Design review: a 65-residue minibinder against a YgiN-type quinol monooxygenase

The target is the quinol monooxygenase YgiN from Micrococcales, and the sequence shown may be only one domain of it. The binder is a 65-residue minibinder.

Target sequence: MNPPLYTTCRARAACRGRPTLSAPVATVSPMTFVNAGTLGAAPGRRDELVAHLTRANAALADVGCLAYEVGVNDEEPDTVFVVEIWESAQAHRDSLALPQVQESIAAARPLLSGQFGGFRFDVVGSPLRP
Starting binder sequence: QNYNLSPEERKEYIEALSEATYKLLKKEGKDVSKEKLRKMFQKKFEKNGYLDPGMVIQVLMEVDQ

Predicted complex (target, then binder):
């Protein structure tokens, strides 16, 4: 269940007499989207990768990124963890067109081992976030 | 929602991914065809069920081998 402030409506059916749902096949608000993953760091370069991701992604709030967390786990010394929360999956896809995103990808390349993992999901419940 | 993309929207995003990857490879003096890149991103979609910007770096590293 999504409160009106951030889930403004997942209803897809047109509802006559309601402006937010007046379209023939109404699509109101996209669901908040999470992209969670791991990036393998090249040997000895995890701290550099963390610093790069932290610096390079500092302005994503302007383009629909709600959170970007960069993490580590001492038991995985060559792994960087990232959790991204986006206003929508479309906002995440659209970020590809941003020069800073393409530049970040190019600059990250020498810091990476080539090991990648992850999962993604739409948020359907958010008990603590507005 | 990647899994909500129509076949045409998916094709268009594969073009965007391939173009971005092609541009980066050209800056490095590498001439990898866009058709090869499209096939690589199609394979990513078939394996994962979605497409996202993070696949650009994956493909860049795969073509370097």
């Amino acid at each position: 269940m999504n409160p009106p402030l951030y889930t403004t409506c997942r209803a897809r059916a047109a509802c006559r007499g309601r402006p937010t749902l007046s379209a023939p096949v109404a699509t109101v608000s996209p669901m908040t989207f999470v992209n969670a993953g791991t990036l393998g760091a090249a040997p000895g370069r995890r701290d550099e990768l963390v610093a790069h991701l932290t610096r390079a992604n500092a302005a994503l709030a302007d383009v629909g990124c709600l959170a970007y967390e960069v993490g580590v786990n001492d038991e995985e010394p060559d792994t960087v963890f990232v959790v991204e929360i986006w206003e929508s999956a479309q906002a995440h896809r659209d970020s590809l067109a941003l020069p800073q995103v393409q530049e970040s990808i190019a600059a990250a390349r020498p810091l990476l081992s080539g090991q990648f993992g992850g999962f993604r999901f739409d948020v359907v419940g958010s008990p603590l976030r507005p | 929602q990647n899994y909500n993309l129509s076949p045409e929207e998916r094709k268009e995003y594969i073009e965007a991914l391939s173009e971005a990857t092609y541009k980066l490879l050209k800056k490095e003096g590498k001439d990898v065809s866009k058709e090869k890149l499209r096939k690589m991103f199609q394979k990513k979609f078939e394996k994962n069920g979605y497409l996202d910007p993070g696949m650009v770096i994956q493909v860049l590293m795969e073509v370097d081998q």

The site combines a helical face, with target residues His92, Arg93, Leu96, Ile105 and Arg109, and a neighboring loop and strand that supply Leu112, Phe116 and Arg120. It is therefore greasy in patches and positively charged between them. The starting binder covers it with helix 1, helix 3 and the loops around them. Binder Tyr13 and Leu17 lie on Leu96, binder Ile57 and Met61 reach Phe116, and binder Glu28 and Asp64 pair with Arg109. Every structure here is computed, and every reported effect rests on how a structure prediction model scores the interface; nothing is measured. Each trial is compared with the parent, meaning the best design so far.

Trial 1 puts glycine in place of Ala20 on helix 1 and glutamine in place of Leu60 on helix 3. The modeled complex suggests that this pair loosens binding to the target by a wide margin, so the parent stays. Binder Leu60 lies against target Arg109 and bonds to it through its backbone. Gln60 keeps the touch and adds Ala106, but the backbone bond is gone, as is Tyr13's bond to Arg93, and the whole pose moves. Glutamine probably gives up greasy surface without bringing a charge for Arg109. Gly20 only grazes Gln102.

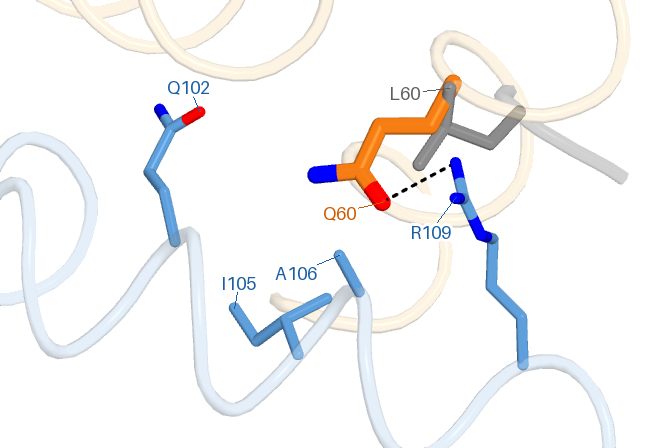
Glutamine in place of binder Leu60, near target Gln102, Ile105, Ala106 and Arg109; the old side chain is gray, the new one orange and the target blue. Throughout, dashed lines are the polar contacts of just the one model drawn; the text counts only contacts that most of the models share.

Trial 2 puts isoleucine in place of Gln1 in the leading loop and tyrosine in place of Gln58 on helix 3. Taken together, these mutations may well bind the target less tightly than the parent, by a plain margin in the prediction, and the parent stays. Gln58 rests on target Phe116. Tyr58 does too, and its side chain also bonds to the backbone of target Met1. Ile1 loses a glancing touch on Asp122. The contacts do not explain the drop.

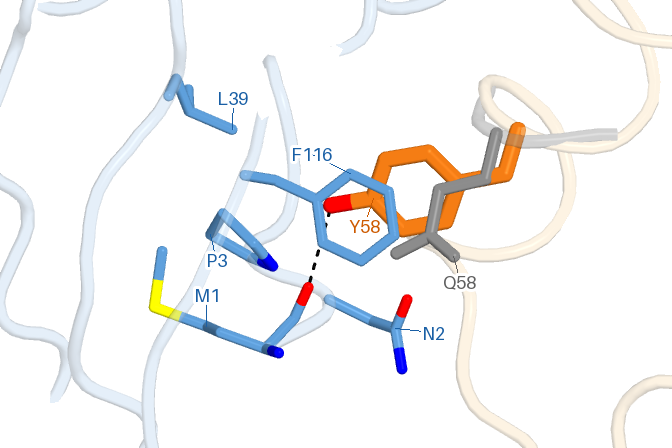
Tyrosine in place of binder Gln58, with target Met1, Asn2, Pro3, Leu39 and Phe116.

Trial 3 puts leucine in place of Tyr13 and valine in place of Leu24, both on helix 1. For this variant, the predicted strength of binding shrinks sharply, and the parent is kept. Tyr13 lies on target Arg93 and Leu96 and bonds to the backbone of Arg93; Leu13 keeps only the touch on Arg93. Val24 settles on Ala106, which Leu24 merely grazes. The loss of an aromatic ring at position 13 is a likely contributor, though the two mutations are not separated.

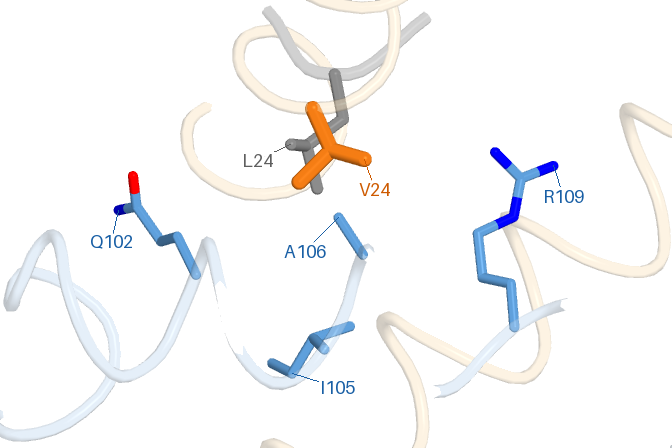
Valine in place of binder Leu24, near target Gln102, Ile105, Ala106 and Arg109.

Trial 4 puts aspartate in place of Tyr50, in the loop before helix 3, and glutamate in place of Leu60. Owing to these mutations, the modeled complex shifts its pose but is predicted to hold about as well as before; the parent stays. Asp50 forms a salt bridge with target Arg120, and Glu60 forms one with Arg109 in place of Leu60's backbone bond. Tyr13 loses its hold on Leu96 and its bond to Arg93. The new charge pairs probably offset those losses.

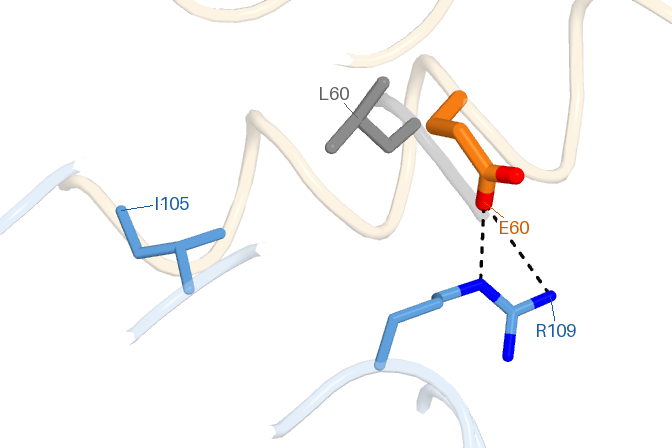
Glutamate in place of binder Leu60, with target Ile105 and Arg109.

Trial 5 puts tryptophan in place of Glu28, near the end of helix 1, and aspartate in place of Leu60. The pair yields a binder predicted to grip the target far less firmly than the parent, which is retained. Glu28 has a salt bridge with target Arg109; Trp28 lies on Arg109 and Ala106 instead. Asp60 pairs with Arg109 but no longer packs against it as Leu60 does. Tryptophan cannot replace the charge lost at position 28, a plausible part of the cost.

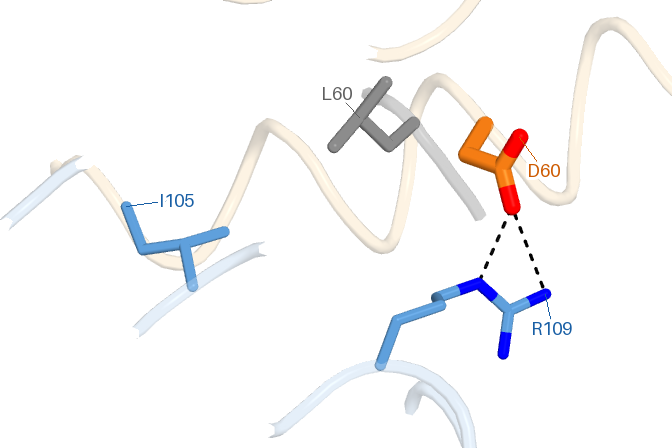
Aspartate in place of binder Leu60, with target Ile105 and Arg109.

Trial 6 puts serine in place of Asn2 and tryptophan in place of Tyr3, both in the leading loop. If we introduce this pair, what we see is tighter predicted binding, by a plain margin, and the variant becomes the parent. Asn2 and Tyr3 only graze the target. Ser2 bonds to target Asp122 through both backbone and side chain, while Trp3 covers Phe33, Arg120, Phe121 and Asp122. The large aromatic surface of tryptophan likely suits the two phenylalanines, but the trial cannot divide the credit between the mutations.

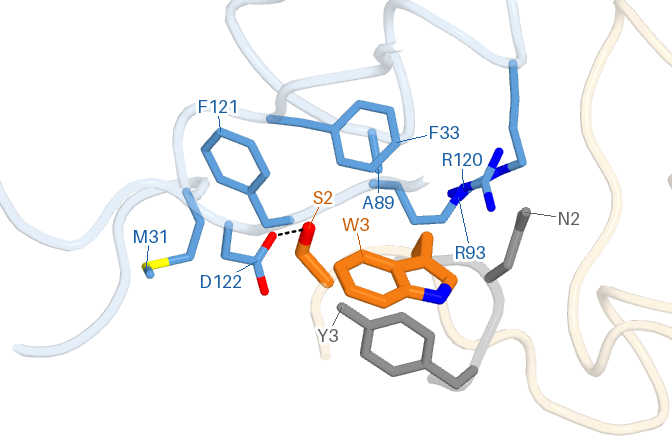
Serine and tryptophan in place of binder Asn2 and Tyr3, with the old binder laid onto the new pose, near target Met31, Phe33, Ala89, Arg93, Arg120, Phe121 and Asp122.

Trial 7 puts glutamine in place of Ser2 and isoleucine in place of Val56 on helix 3. The modeled complex suggests that the pair loosens binding greatly, so the parent remains. Both of Ser2's bonds to target Asp122 vanish, and Gln2 just skims Arg120 and Phe121. Ile56 rests on Ile105 exactly as Val56 does. The longer glutamine perhaps fits poorly where small serine sits close, though Ile56 is not cleared of blame.

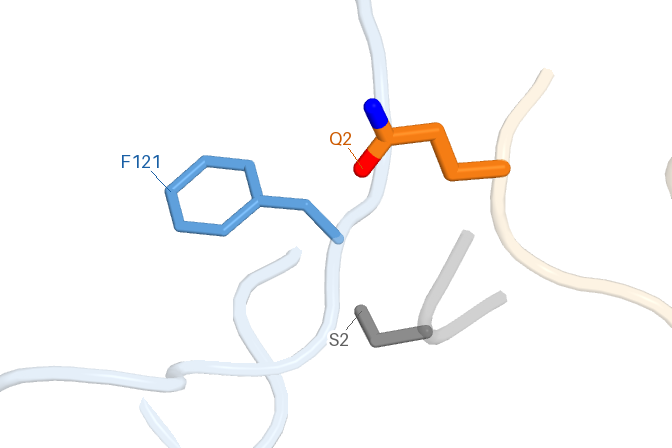
Glutamine in place of binder Ser2, with the old binder laid onto the new pose, near target Phe121.

Trial 8 puts glycine in place of Leu5 in the leading loop and leucine in place of Glu28. This variant may well bind the target much less tightly than the parent, according to the prediction, and it is not carried forward. Leu5 lies on target Arg93, and Gly5 holds nothing. Leu28 still touches Arg109 but has no charge to pair with it. Ser2's bonds to Asp122 also disappear. Missing side chain at one position and missing charge at the other are both plausible causes.

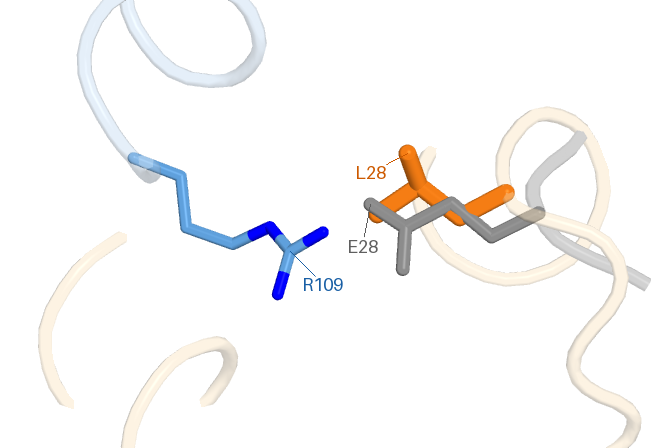
Leucine in place of binder Glu28, beside target Arg109.

Trial 9 puts aspartate in place of Tyr50 and leucine in place of Ile57 on helix 3. For this variant, the predicted strength of binding shrinks by a large margin, and the parent stays. Leu57 touches the same target residues as Ile57: Ile105, Arg109, Leu112 and Phe116. Asp50 gains a salt bridge with Arg120. The pose shifts, however, costing Ser2 its bonds to Asp122 and Trp3 its contact with Phe33. The contacts at the two mutated positions do not themselves account for the fall.

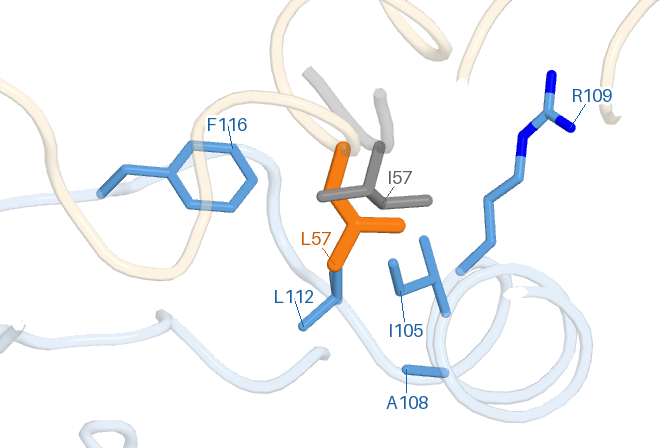
Leucine in place of binder Ile57, with target Ile105, Ala108, Arg109, Leu112 and Phe116.

Trial 10 puts phenylalanine in place of Tyr13 and alanine in place of Pro53, at the start of helix 3. Owing to these mutations, the complex is predicted to strengthen by a plain margin, and the variant becomes the parent. Phe13 gives up the bond to the backbone of target Arg93 but still covers Arg93 and Leu96. Ala53 leaves His92, Arg93 and Leu96 for Ile105. On helix 1, Thr21 now bonds to Gln102. A purely greasy ring may suit Leu96 well, but nothing isolates either mutation.

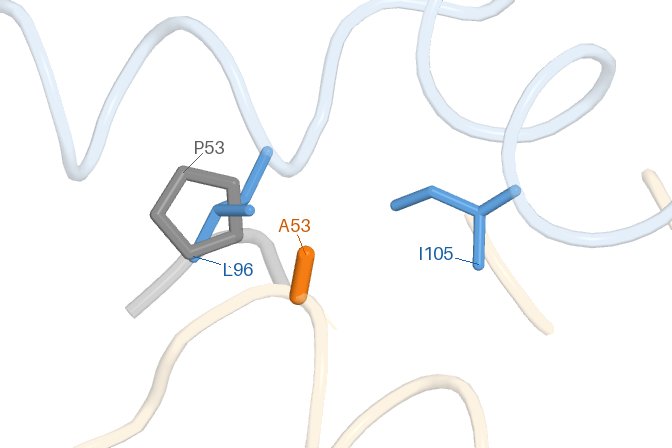
Alanine in place of binder Pro53, with the old binder laid onto the new pose, near target Leu96 and Ile105.

Trial 11 puts isoleucine in place of Ala20 and arginine in place of Tyr50. The pair yields a binder that, by prediction, grips the target far less firmly than the parent, which is kept. In this parent Tyr50 touches target Phe33, His92, Arg93 and Arg120 and bonds to His92. Arg50 keeps only Arg120, whose like charge probably repels it. Ile20 trades Ala97 for Leu96, and Thr21 loses its bond to Gln102.

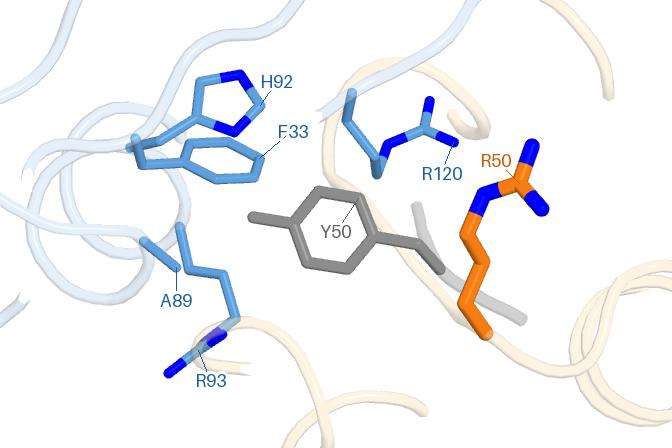
Arginine in place of binder Tyr50, near target Phe33, Ala89, His92, Arg93 and Arg120.

Trial 12 puts arginine in place of Ala20 and isoleucine in place of Leu24. If we introduce these mutations, what we see is steady predicted binding, about level with the parent, which stays. Arg20 reaches target Pro99 and Gln102, where Ala20 touches Ala97 and Gln102. Ile24 swaps Ala106 for Gln102 and keeps Glu103, while binder Lys27 loses its salt bridge with Glu103. Arginine's length probably lets it find new neighbors that make up for what is lost.

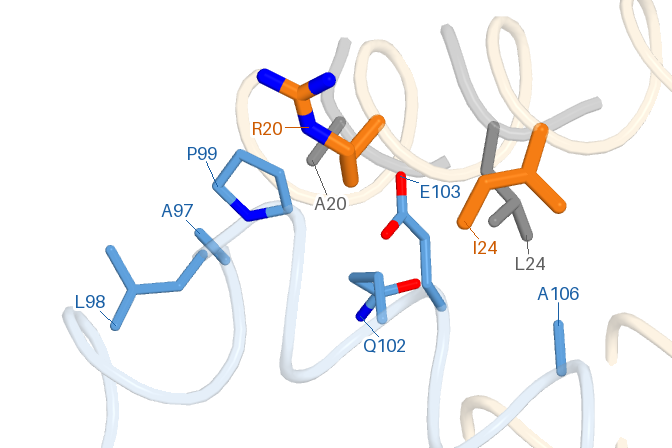
Arginine and isoleucine in place of binder Ala20 and Leu24, with target Ala97, Leu98, Pro99, Gln102, Glu103 and Ala106.

Trial 13 puts isoleucine in place of Leu24 and asparagine in place of Glu28. The modeled complex suggests that the pair loosens binding by a plain margin, and the parent stays. Ile24 is well placed on target Gln102, Ile105 and Ala106. Asn28 touches nothing steadily, so the salt bridge with Arg109 is gone, and Phe13 slips off Leu96. The neutral side chain at position 28 is the likelier weakness, though this trial alone cannot prove it.

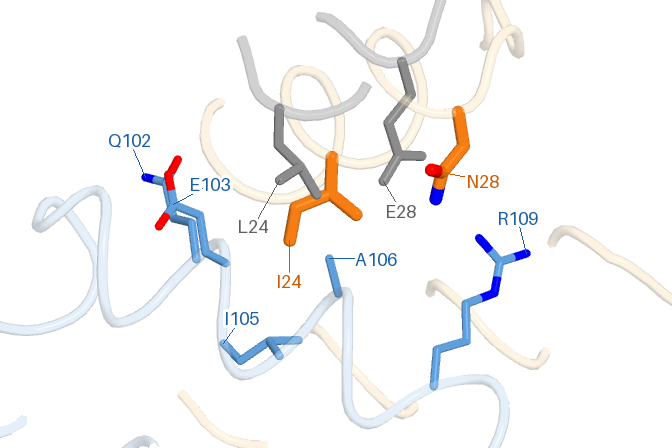
Isoleucine and asparagine in place of binder Leu24 and Glu28, near target Gln102, Glu103, Ile105, Ala106 and Arg109.

Trial 14 puts glutamate in place of Trp3 and tryptophan in place of Phe13. The variant may well bind the target less tightly than the parent, a plain drop in the prediction, and the parent is retained. Glu3 loses all of Trp3's contacts, and Ser2's bonds to target Asp122 go too. Trp13 lies on Phe33, His92 and Arg93 but leaves Leu96, and the pose shifts. A negative side chain near Asp122 is probably unwelcome.

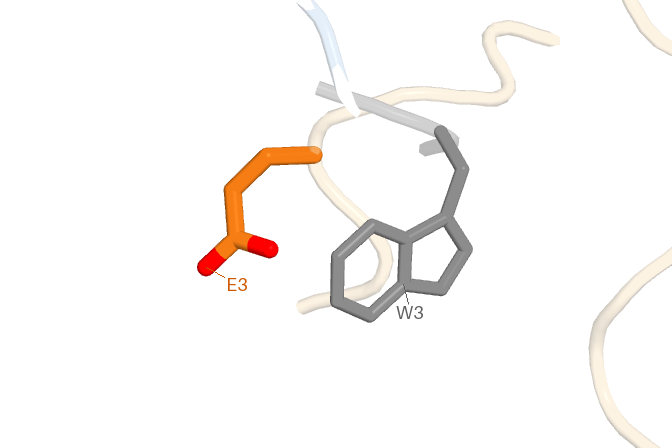
Glutamate in place of binder Trp3, with the old binder laid onto the new pose; no target residue lies close enough to be drawn.

Trial 15 puts asparagine in place of Trp3 and glutamine in place of Ile57. For this variant, the predicted strength of binding persists, about equal to the parent's, and the parent stays. Asn3 still touches target Phe33 and Arg120, though not Phe121 or Asp122. Gln57 keeps Ile105, Leu112 and Phe116, adds Arg109, and bonds through its side chain to the backbone of Ile105. That polar bond may pay for the greasy surface given up.

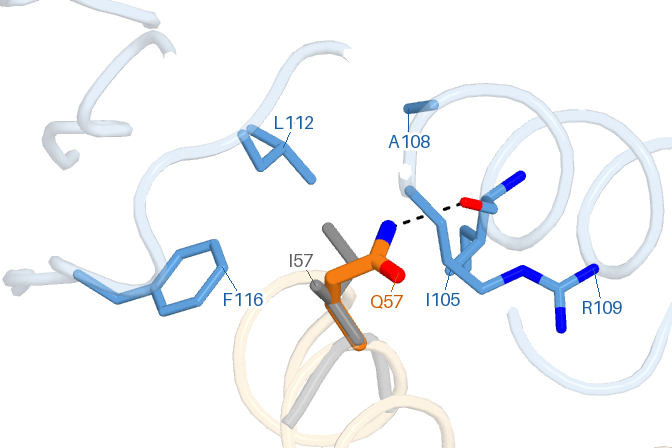
Glutamine in place of binder Ile57, with target Ile105, Ala108, Arg109, Leu112 and Phe116.

Trial 16 puts leucine in place of Phe13 and aspartate in place of Thr21, both on helix 1. Owing to these mutations, the complex is predicted to weaken by a plain margin, so the parent stays. Leu13 holds target Arg93 but loses Leu96, while Asp21 still bonds to Gln102 as Thr21 does. With position 21's contact preserved, the missing ring at position 13 is the more likely cause.

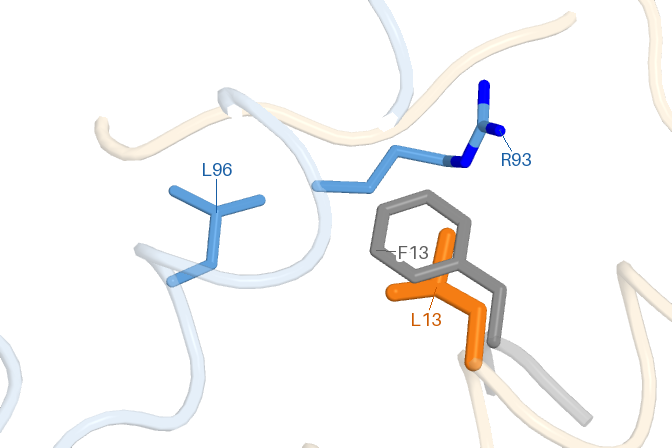
Leucine in place of binder Phe13, with target Arg93 and Leu96.

Trial 17 puts aspartate in place of Lys30, in the loop after helix 1, and valine in place of Gln58. The pair yields a binder predicted to grip the target far less firmly than the parent, which is kept. The model does not settle on a trustworthy arrangement, so there are no new contacts to read. In the parent, Lys30 sits near the like-charged target Arg109 and Gln58 rests on Phe116. Removing a like charge might be expected to help, so the result remains unexplained.

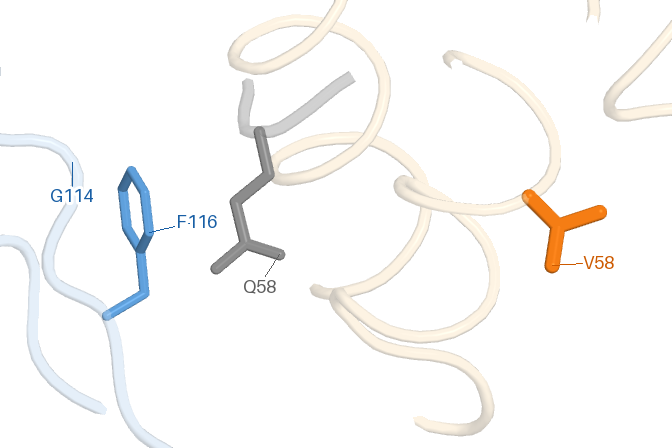
Valine in place of binder Gln58, with the variant laid onto the earlier design's pose, near target Gly114 and Phe116.

Trial 18 puts histidine in place of Leu17 and valine in place of Leu24, both on helix 1. If we introduce this pair, what we see is much looser predicted binding, and the parent stays. His17 still lies on target Leu96, and Val24 touches Gln102 and Glu103 but no longer Ala106. Nearby, Phe13 loses Leu96 and Ala20 loses Ala97. The smaller valine probably fills less of the space beside Ala106, and the more polar histidine may add to the cost.

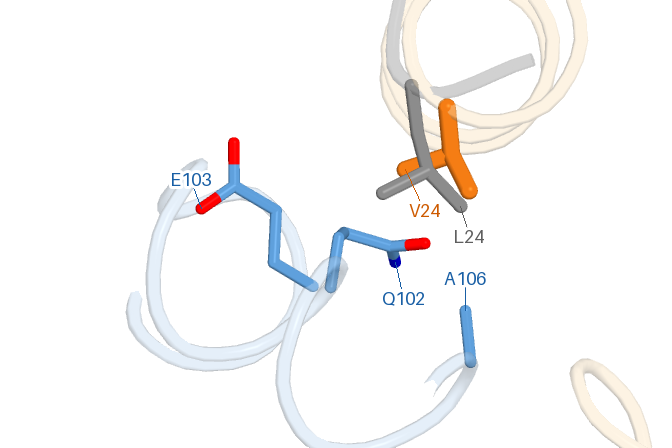
Valine in place of binder Leu24, near target Gln102, Glu103 and Ala106.

The best design overall is the variant from trial 10, which carries Ser2, Trp3, Phe13 and Ala53. It is predicted to bind far better than the starting binder, with a confidently modeled interface.

Final binder sequence: QSWNLSPEERKEFIEALSEATYKLLKKEGKDVSKEKLRKMFQKKFEKNGYLDAGMVIQVLMEVDQ

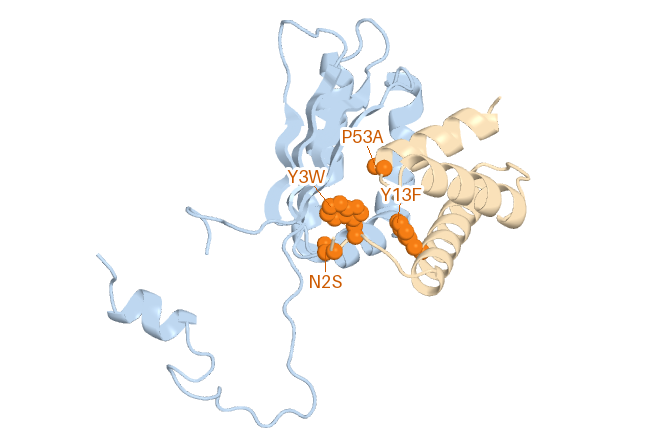
The whole final complex, with the target pale blue, the binder pale orange, and the side chains that differ from the start shown as orange spheres.

What this target wants, as far as the predictions show, is greasy and aromatic cover over its hydrophobic patches and negative charge beside its arginines. On helix 1, they favor phenylalanine at position 13, lying on target Arg93 and Leu96: leucine sits in two weaker variants and tryptophan in one, always with a partner mutation. Leucine looks best at position 24, since valine appears in two large losses, while isoleucine appears in one level result and one loss. Glutamate at position 28 is worth keeping for Arg109, as tryptophan, leucine and asparagine all accompany weaker predictions. Position 20 is less clear: glycine and isoleucine accompany large losses, yet arginine is tolerated in one pairing.

In the leading loop, the predictions favor serine at position 2, close to Asp122, and tryptophan at position 3, over Phe33 and Phe121. The tryptophan is not strictly required, since asparagine holds level alongside Gln57, but glutamate there accompanies a loss. Leu5, on Arg93, is better not cut back to glycine. At position 50, tyrosine is the safest choice; arginine beside Arg120 looks unwise, and aspartate gives mixed results.

On helix 3, isoleucine at position 57 serves the patch formed by Ile105, Leu112 and Phe116. Glutamine is tolerated there in one pairing, while leucine accompanies a large loss despite similar contacts. Position 58 is best left as glutamine. At position 60, leucine is favored: glutamate holds level in one pairing, whereas glutamine and aspartate accompany large losses. Nearly every trial changes two residues at once, so these preferences are best treated as leads, to be tested one mutation at a time.